Side-chain replacements in a minibinder against a sensor of ECF-type sigma factor

The target is the sensor of ECF-type sigma factor from Flavobacteriaceae.

Target sequence: MKTMNKILLLITVVLFSLTYTKAQGPGREKIKALKVAMITEKLNLTPDEAEKFWPVYNKHDEAMDDLRHKERKYFGKRSEDVTNISEADATKLLAEFDMVNEQRYKLGSNFVKELKKILPNKKIVLLFKAEEEFKRKLLQRMRQR

Starting binder: PSRAERLLRMILRAELLDRLEEEYRATVAAIRARARGGSPEELEEAERKREEASFSYEAQVYILSTLPL

Predicted starting complex, target first:
């Protein structure tokens, strides 16, 4: 009876988790909403610029978000125990770091290339400063908890 | 990368699993509250806690992705 109830509870929790969880959780959406708000505040885009900018930005931001979560996979449960890592596992981990860094560079380079087609360079610089400011504010908020 | 950046990254990585666990626990709590038919106040509070834990985890993931290896 007690064991059956625990099993049923676990099954129920798993099933609800599968149906309740979206591809993008509420935290991801909140991060994006806060970034969109700060970018909108800082860039003063004209209507024509905004129409061309947001599709390009959203595609880039989605690709960067996927990359951020791929990095989490590599940095997971084993991040604290480097003294016990084998040479083979270290080699694999470094190769994975290199691949992530290469992809980050390519995404960034392509993004700047696309932005130059639709924004003056001054607004591209403002965008990058806004994203740096966003990072600082997130870090401050995390430390104040 | 500087010593300070390496230390910050190690601290944030160590905390990442704790934040993921917090999000899991808050998600389970929200599901349990809904399944037992909690009051509107209980359901709102459970969802607020889930959203807060989800934001905390995702903010940590975001910050870690911007630090050098």
């Amino acid at each position: 009876m007690k064991t059956m109830n625990k099993i049923l509870l676990l099954i129920t929790v798993v099933l609800f988790s599968l149906t309740y969880t979206k591809a993008q959780g509420p935290g991801r959406e909140k991060i994006k909403a806060l970034k969109v708000a700060m970018i909108t505040e800082k860039l003063n885009l004209t209507p024509d610029e905004a129409e061309k900018f947001w599709p390009v930005y959203n595609k880039h931001d989605e690709a960067m978000d996927d990359l951020r979560h791929k990095e989490r996979k590599y940095f997971g449960k084993r991040s604290e125990d480097v003294t016990n890592i084998s040479e083979a596992d270290a080699t694999k981990l470094l190769a994975e770091f290199d691949m992530v860094n290469e992809q980050r560079y390519k995404l960034g380079s392509n993004f700047v290339k696309e932005l130059k087609k639709i924004l003056p360079n001054k607004k591209i610089v403002l965008l990058f400063k806004a994203e740096e400011e966003f990072k600082r504010k997130l870090l401050q908020r995390m430390r104040q908890r | 990368p500087s010593r300070a950046e390496r230390l910050l990254r190690m601290i944030l990585r160590a905390e990442l699993l704790d934040r993921l666990e917090e999000e899991y626990r808050a998600t389970v709590a929200a599901i349990r509250a809904r399944a037992r038919g909690g009051s509107p106040e209980e359901l709102e509070e459970a969802e607020r806690k889930r959203e807060e834990a989800s934001f905390s985890y995702e903010a940590q993931v975001y910050i870690l992705s911007t630090l050098p290896l």

All structures and binding outcomes here are computational estimates, and none has been measured.

Step 1. What does F55->K/S56->N do in the binder's second helix? Result: The pair is predicted to be deleterious. It trades an aromatic ring for a positive charge and a hydroxyl for an amide, but neither version docks reliably, so contacts cannot explain the loss. The starting design remains the parent, the best so far and the base for the next step.

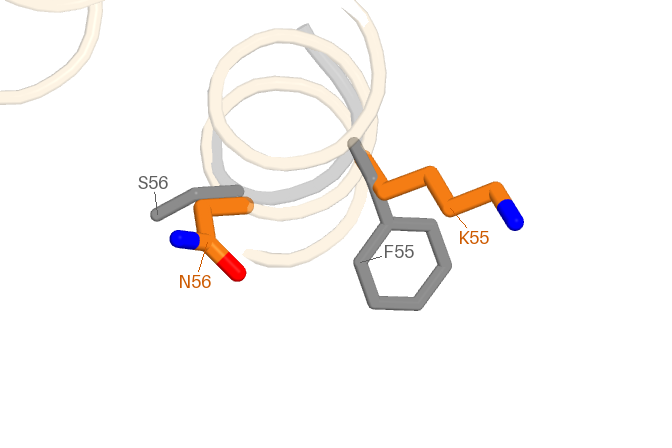
F55->K/S56->N, with the old binder overlaid on the new pose, old side chains gray and new ones orange; target residues, blue in close-ups, are too distant to appear. Only one of the repeated predictions is pictured each time, with dashes for its possible hydrogen bonds; the description keeps to bonds found in a majority of the models.

Step 2. How does S54->R, also in the second helix, fare? Result: This design is expected to be a weaker binder than the parent. A small polar side chain becomes long and positively charged, with no dependable placement on the target to show why that matters.

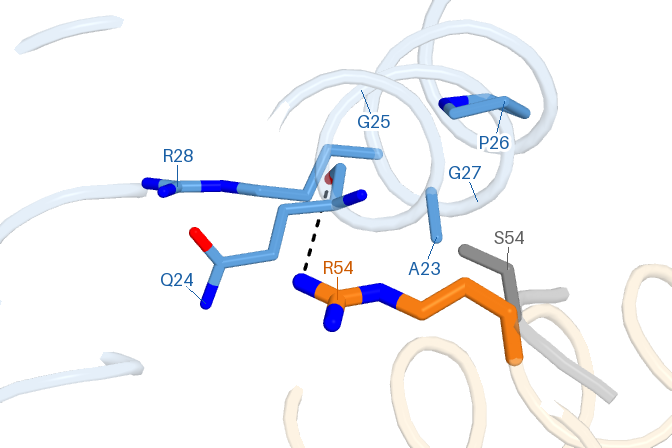
S54->R with target residues A23 through R28.

Step 3. What about R19->I/I31->L/A59->N, spanning both binder helices? Result: The combination is predicted to be deleterious. The first helix loses a charge and swaps one branched side chain for another, while the second gains an amide. Docking stays uncertain, and no single replacement can be blamed.

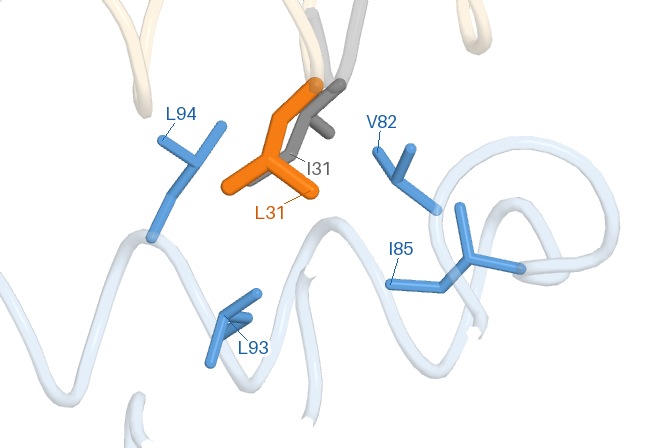
Binder I31->L, overlaid on the new pose, with target V82, I85, L93 and L94.

Step 4. What follows from A14->K/L20->F/Q60->L? Result: The predicted effect is neutral, and the parent is retained. Adding a charge and a ring to the first helix and a hydrophobic side chain to the second leaves the binding mode unresolved.

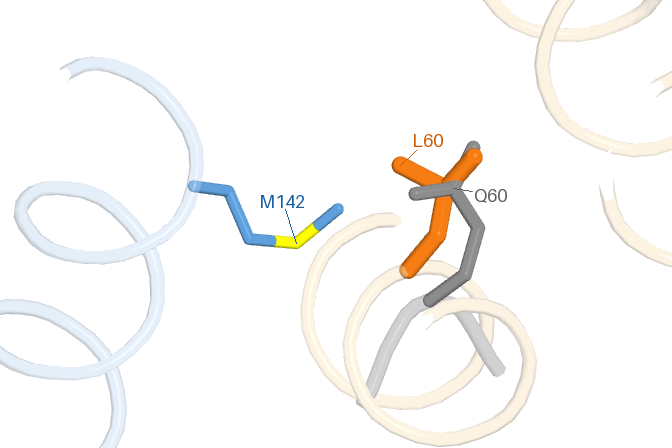
Q60->L with target M142.

Step 5. Does A59->G, in the second helix, make a difference? Result: It is predicted to be neutral and is not carried forward. Losing the methyl group has no evident cost, although a design without a settled interface says little about packing.

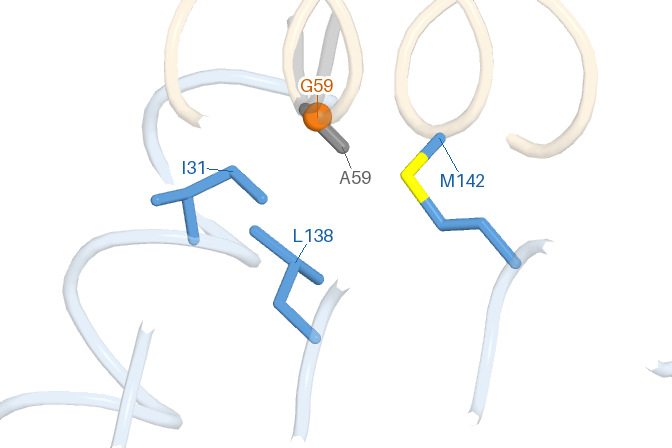
A59->G with target I31, L138 and M142.

Step 6. What happens with E22->D/E58->K? Result: A weaker binder is expected. An acidic side chain shortens in the first helix and a charge reverses in the second, but there are no trustworthy contacts to interpret.

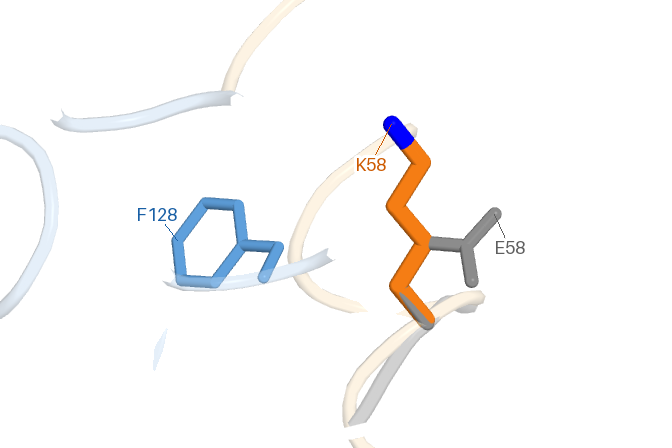
E58->K, overlaid on the new pose, with target F128.

Step 7. How does R13->Y/S54->T/S65->R compare with the parent? Result: These replacements are predicted to be deleterious together. They put a ring in the first helix, a branched side chain in the second and a positive charge in the tail loop. The modelled complex is too uncertain to supply a reason.

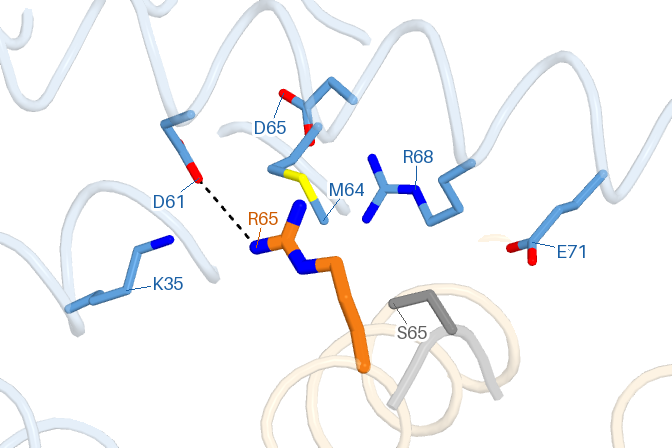
S65->R with target K35, D61, M64, D65, R68 and E71.

Step 8. What is the effect of R13->K/F55->M, one in each helix? Result: The variant is expected to be a weaker binder, even though binder position 13 stays positive and 55 stays hydrophobic. With the docking unsettled, the cause is unclear.

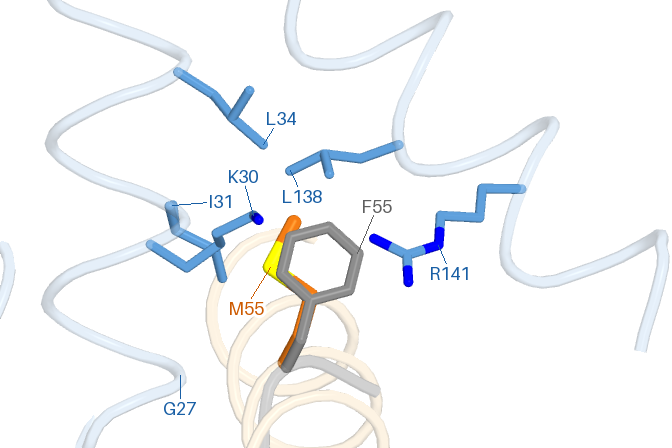
F55->M with target G27, K30, I31, L34, L138 and R141.

Step 9. Where does R13->W/Y62->F/S65->D lead? Result: The set is predicted to be deleterious. The first helix trades a charge for a bulky ring, the second loses a hydroxyl and the tail gains an acid. None has a reliable target partner.

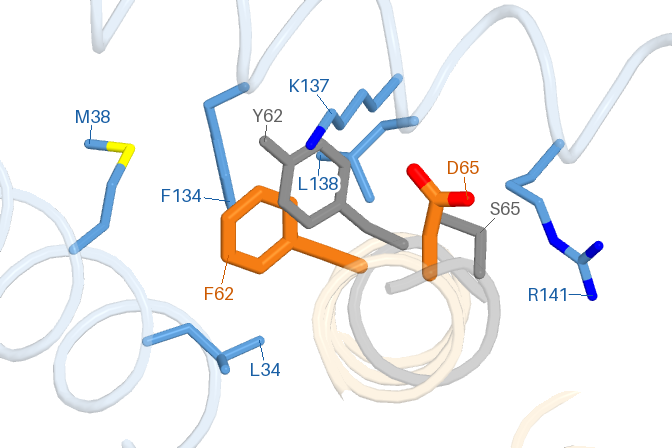
Y62->F/S65->D, overlaid on the new pose, with target L34, M38, F134, K137, L138 and R141.

Step 10. What comes of L17->F/E58->R? Result: Weaker binding is expected, so the starting design is still the parent. A ring in the first helix and a charge reversal in the second yield no well-defined interface that could account for this.

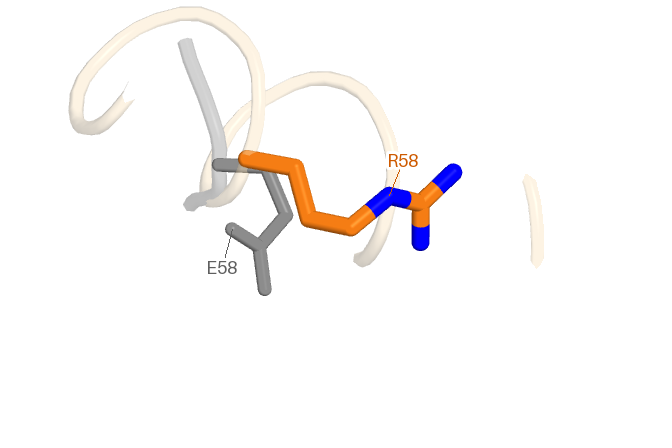
E58->R, overlaid on the new pose, with no target residue near enough to draw.

Step 11. What does I11->L/L69->V do? Result: The pair is predicted to be strongly beneficial, and this design becomes the parent. The binder now has a credible placement, with L11 in its first helix resting against target F75 and V69 at its tail grazing target R104. Leucine suits a helix better than isoleucine and may fit the aromatic ring more comfortably, but the two replacements arrive together, so neither can take the credit alone.

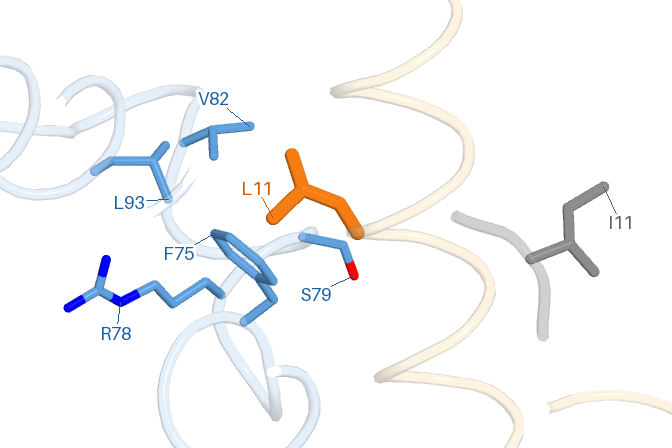
I11->L, overlaid on the new pose, with target F75, R78, S79, V82 and L93.

Step 12. How does the new parent respond to L7->F/L17->Y/R50->Y? Result: The variant is expected to be a stronger binder, and all three replacements are kept. In the binder's first helix, L7 meets only target F97, whereas F7 reaches target F75, L93, L94 and F97. Binder Y17 gives up a backbone hydrogen bond to target R72 but lies against both R68 and R72. In the second helix, Y50 turns a glancing contact with target P26 into real packing.

Elsewhere, binder V61 gains contact with target R68, binder Y62 leaves target I31 and K135, and binder T66 loses a backbone hydrogen bond to that lysine. The broader coverage by three rings plausibly outweighs these losses.

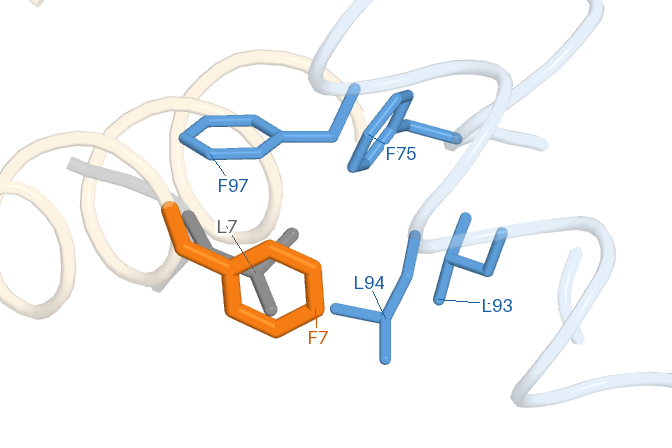
L7->F with target F75, L93, L94 and F97.

Step 13. What happens with F7->T? Result: It is predicted to be deleterious, so F7 stays. Threonine keeps contact with target F97 but loses F75, L93 and L94, and a new hydrogen bond from binder E15 to target S79 does not compensate. This single replacement suggests that the hydrophobic patch needs a large nonpolar side chain to cover it.

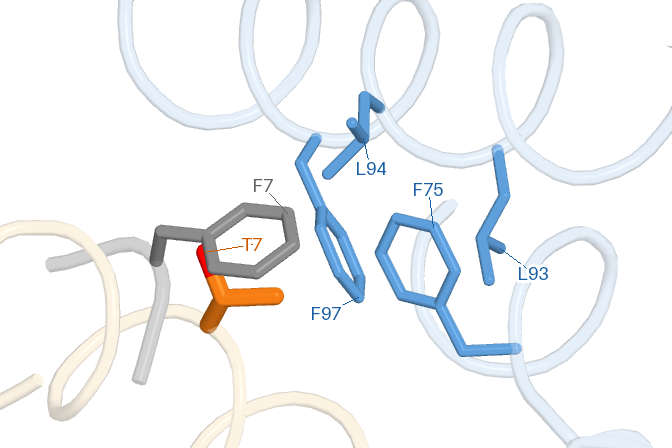
F7->T with target F75, L93, L94 and F97.

Step 14. How does A59->D fare in the second helix? Result: A weaker binder is expected, and the parent is unchanged. Alanine sits against target L138 and M142. Aspartate keeps L138, loses M142 and forms salt bridges with target R141 and R145, while binder S56 gains a hydrogen bond to R145. The cost of placing a charge against a nonpolar surface may exceed what these polar contacts return.

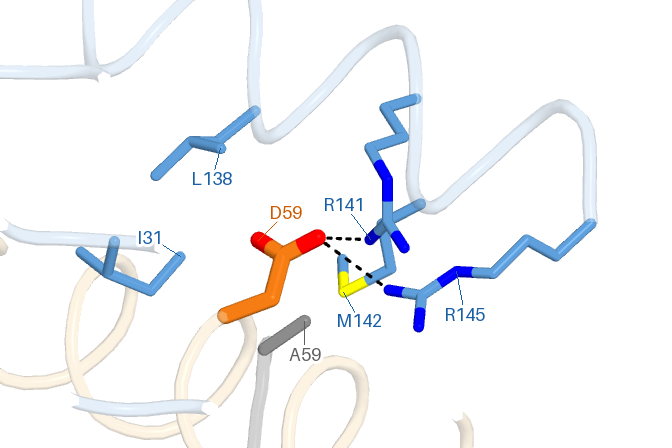
A59->D with target I31, L138, R141, M142 and R145.

Step 15. And A59->P, at the same position? Result: This replacement is predicted to be deleterious, and alanine remains. Proline keeps target M142 but exchanges L138 for I31. Binder F55 shifts from target I31 and L34 to P26 and G27, binder Y62 gains target I31, and binder Y17 loses target R68. Proline probably distorts the helix and disturbs its packing. Of the alternatives tried here, only the smallest, glycine, is predicted to be neutral, and that in an earlier parent.

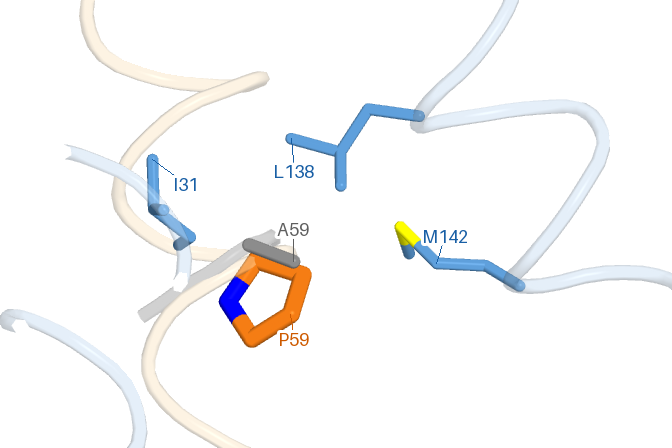
A59->P with target I31, L138 and M142.

Step 16. What does T66->P do in the tail loop? Result: It is predicted to be beneficial and is kept. Threonine lies against target K135, while proline only brushes target K135 and R104. The new bonds form nearby: binder Y62 hydrogen-bonds to target K35 and E131, and binder S65 makes a backbone hydrogen bond to target K135. Proline may stiffen the loop in a shape that positions these neighbors.

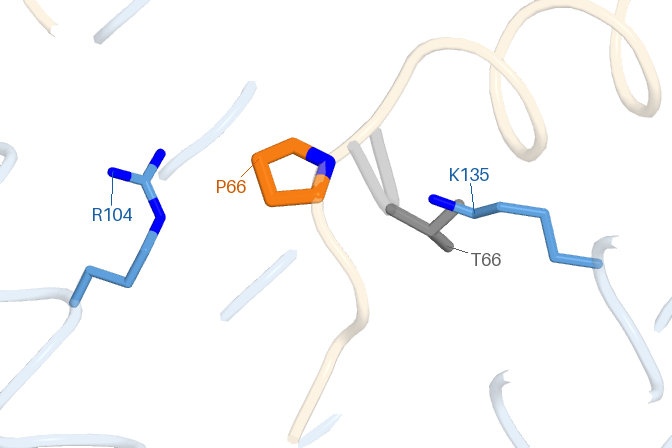
T66->P with target R104 and K135.

The best design overall carries L7->F/I11->L/L17->Y/R50->Y/T66->P/L69->V. It has a confidently modelled interface and is expected to be a much stronger binder than the start.

Final binder: PSRAERFLRMLLRAELYDRLEEEYRATVAAIRARARGGSPEELEEAERKYEEASFSYEAQVYILSPLPV

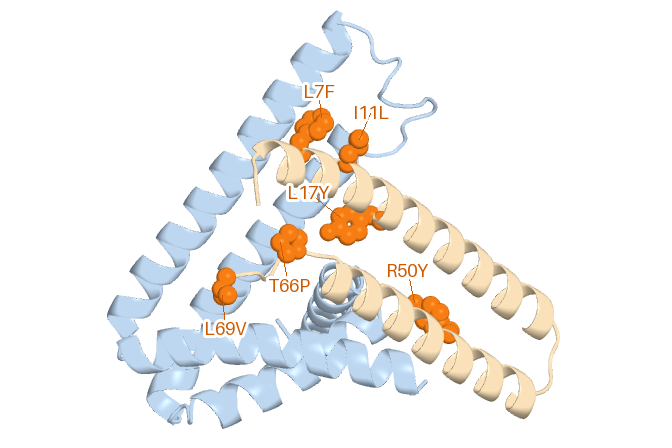
The final complex, with the target pale blue, the binder pale orange and side chains that differ from the start as orange spheres.

What does this target want from a binder? The predictions favor a first helix with large hydrophobic side chains, F7, M10 and L11, covering the target patch around F75 and F97. Position 7 has the most direct support. Beside the patch, binder Y17 lays a ring against target R68 and R72, and salt bridges join binder R3 to target D98, binder R13 to target E71, and binder D18 and E21 to target R72.

On the second helix, the favored design has aromatic side chains at Y50 against target P26, at F55 against target I31 and L34, and at Y62, which also hydrogen-bonds to target K35 and E131. A small, uncharged residue at binder position 59 suits target L138 and M142. In the tail, the predictions favor P66, with nonpolar V69 lying against target F111 and F128. They disfavor a small polar residue at binder position 7 and aspartate or proline at 59, even when such replacements add new contacts.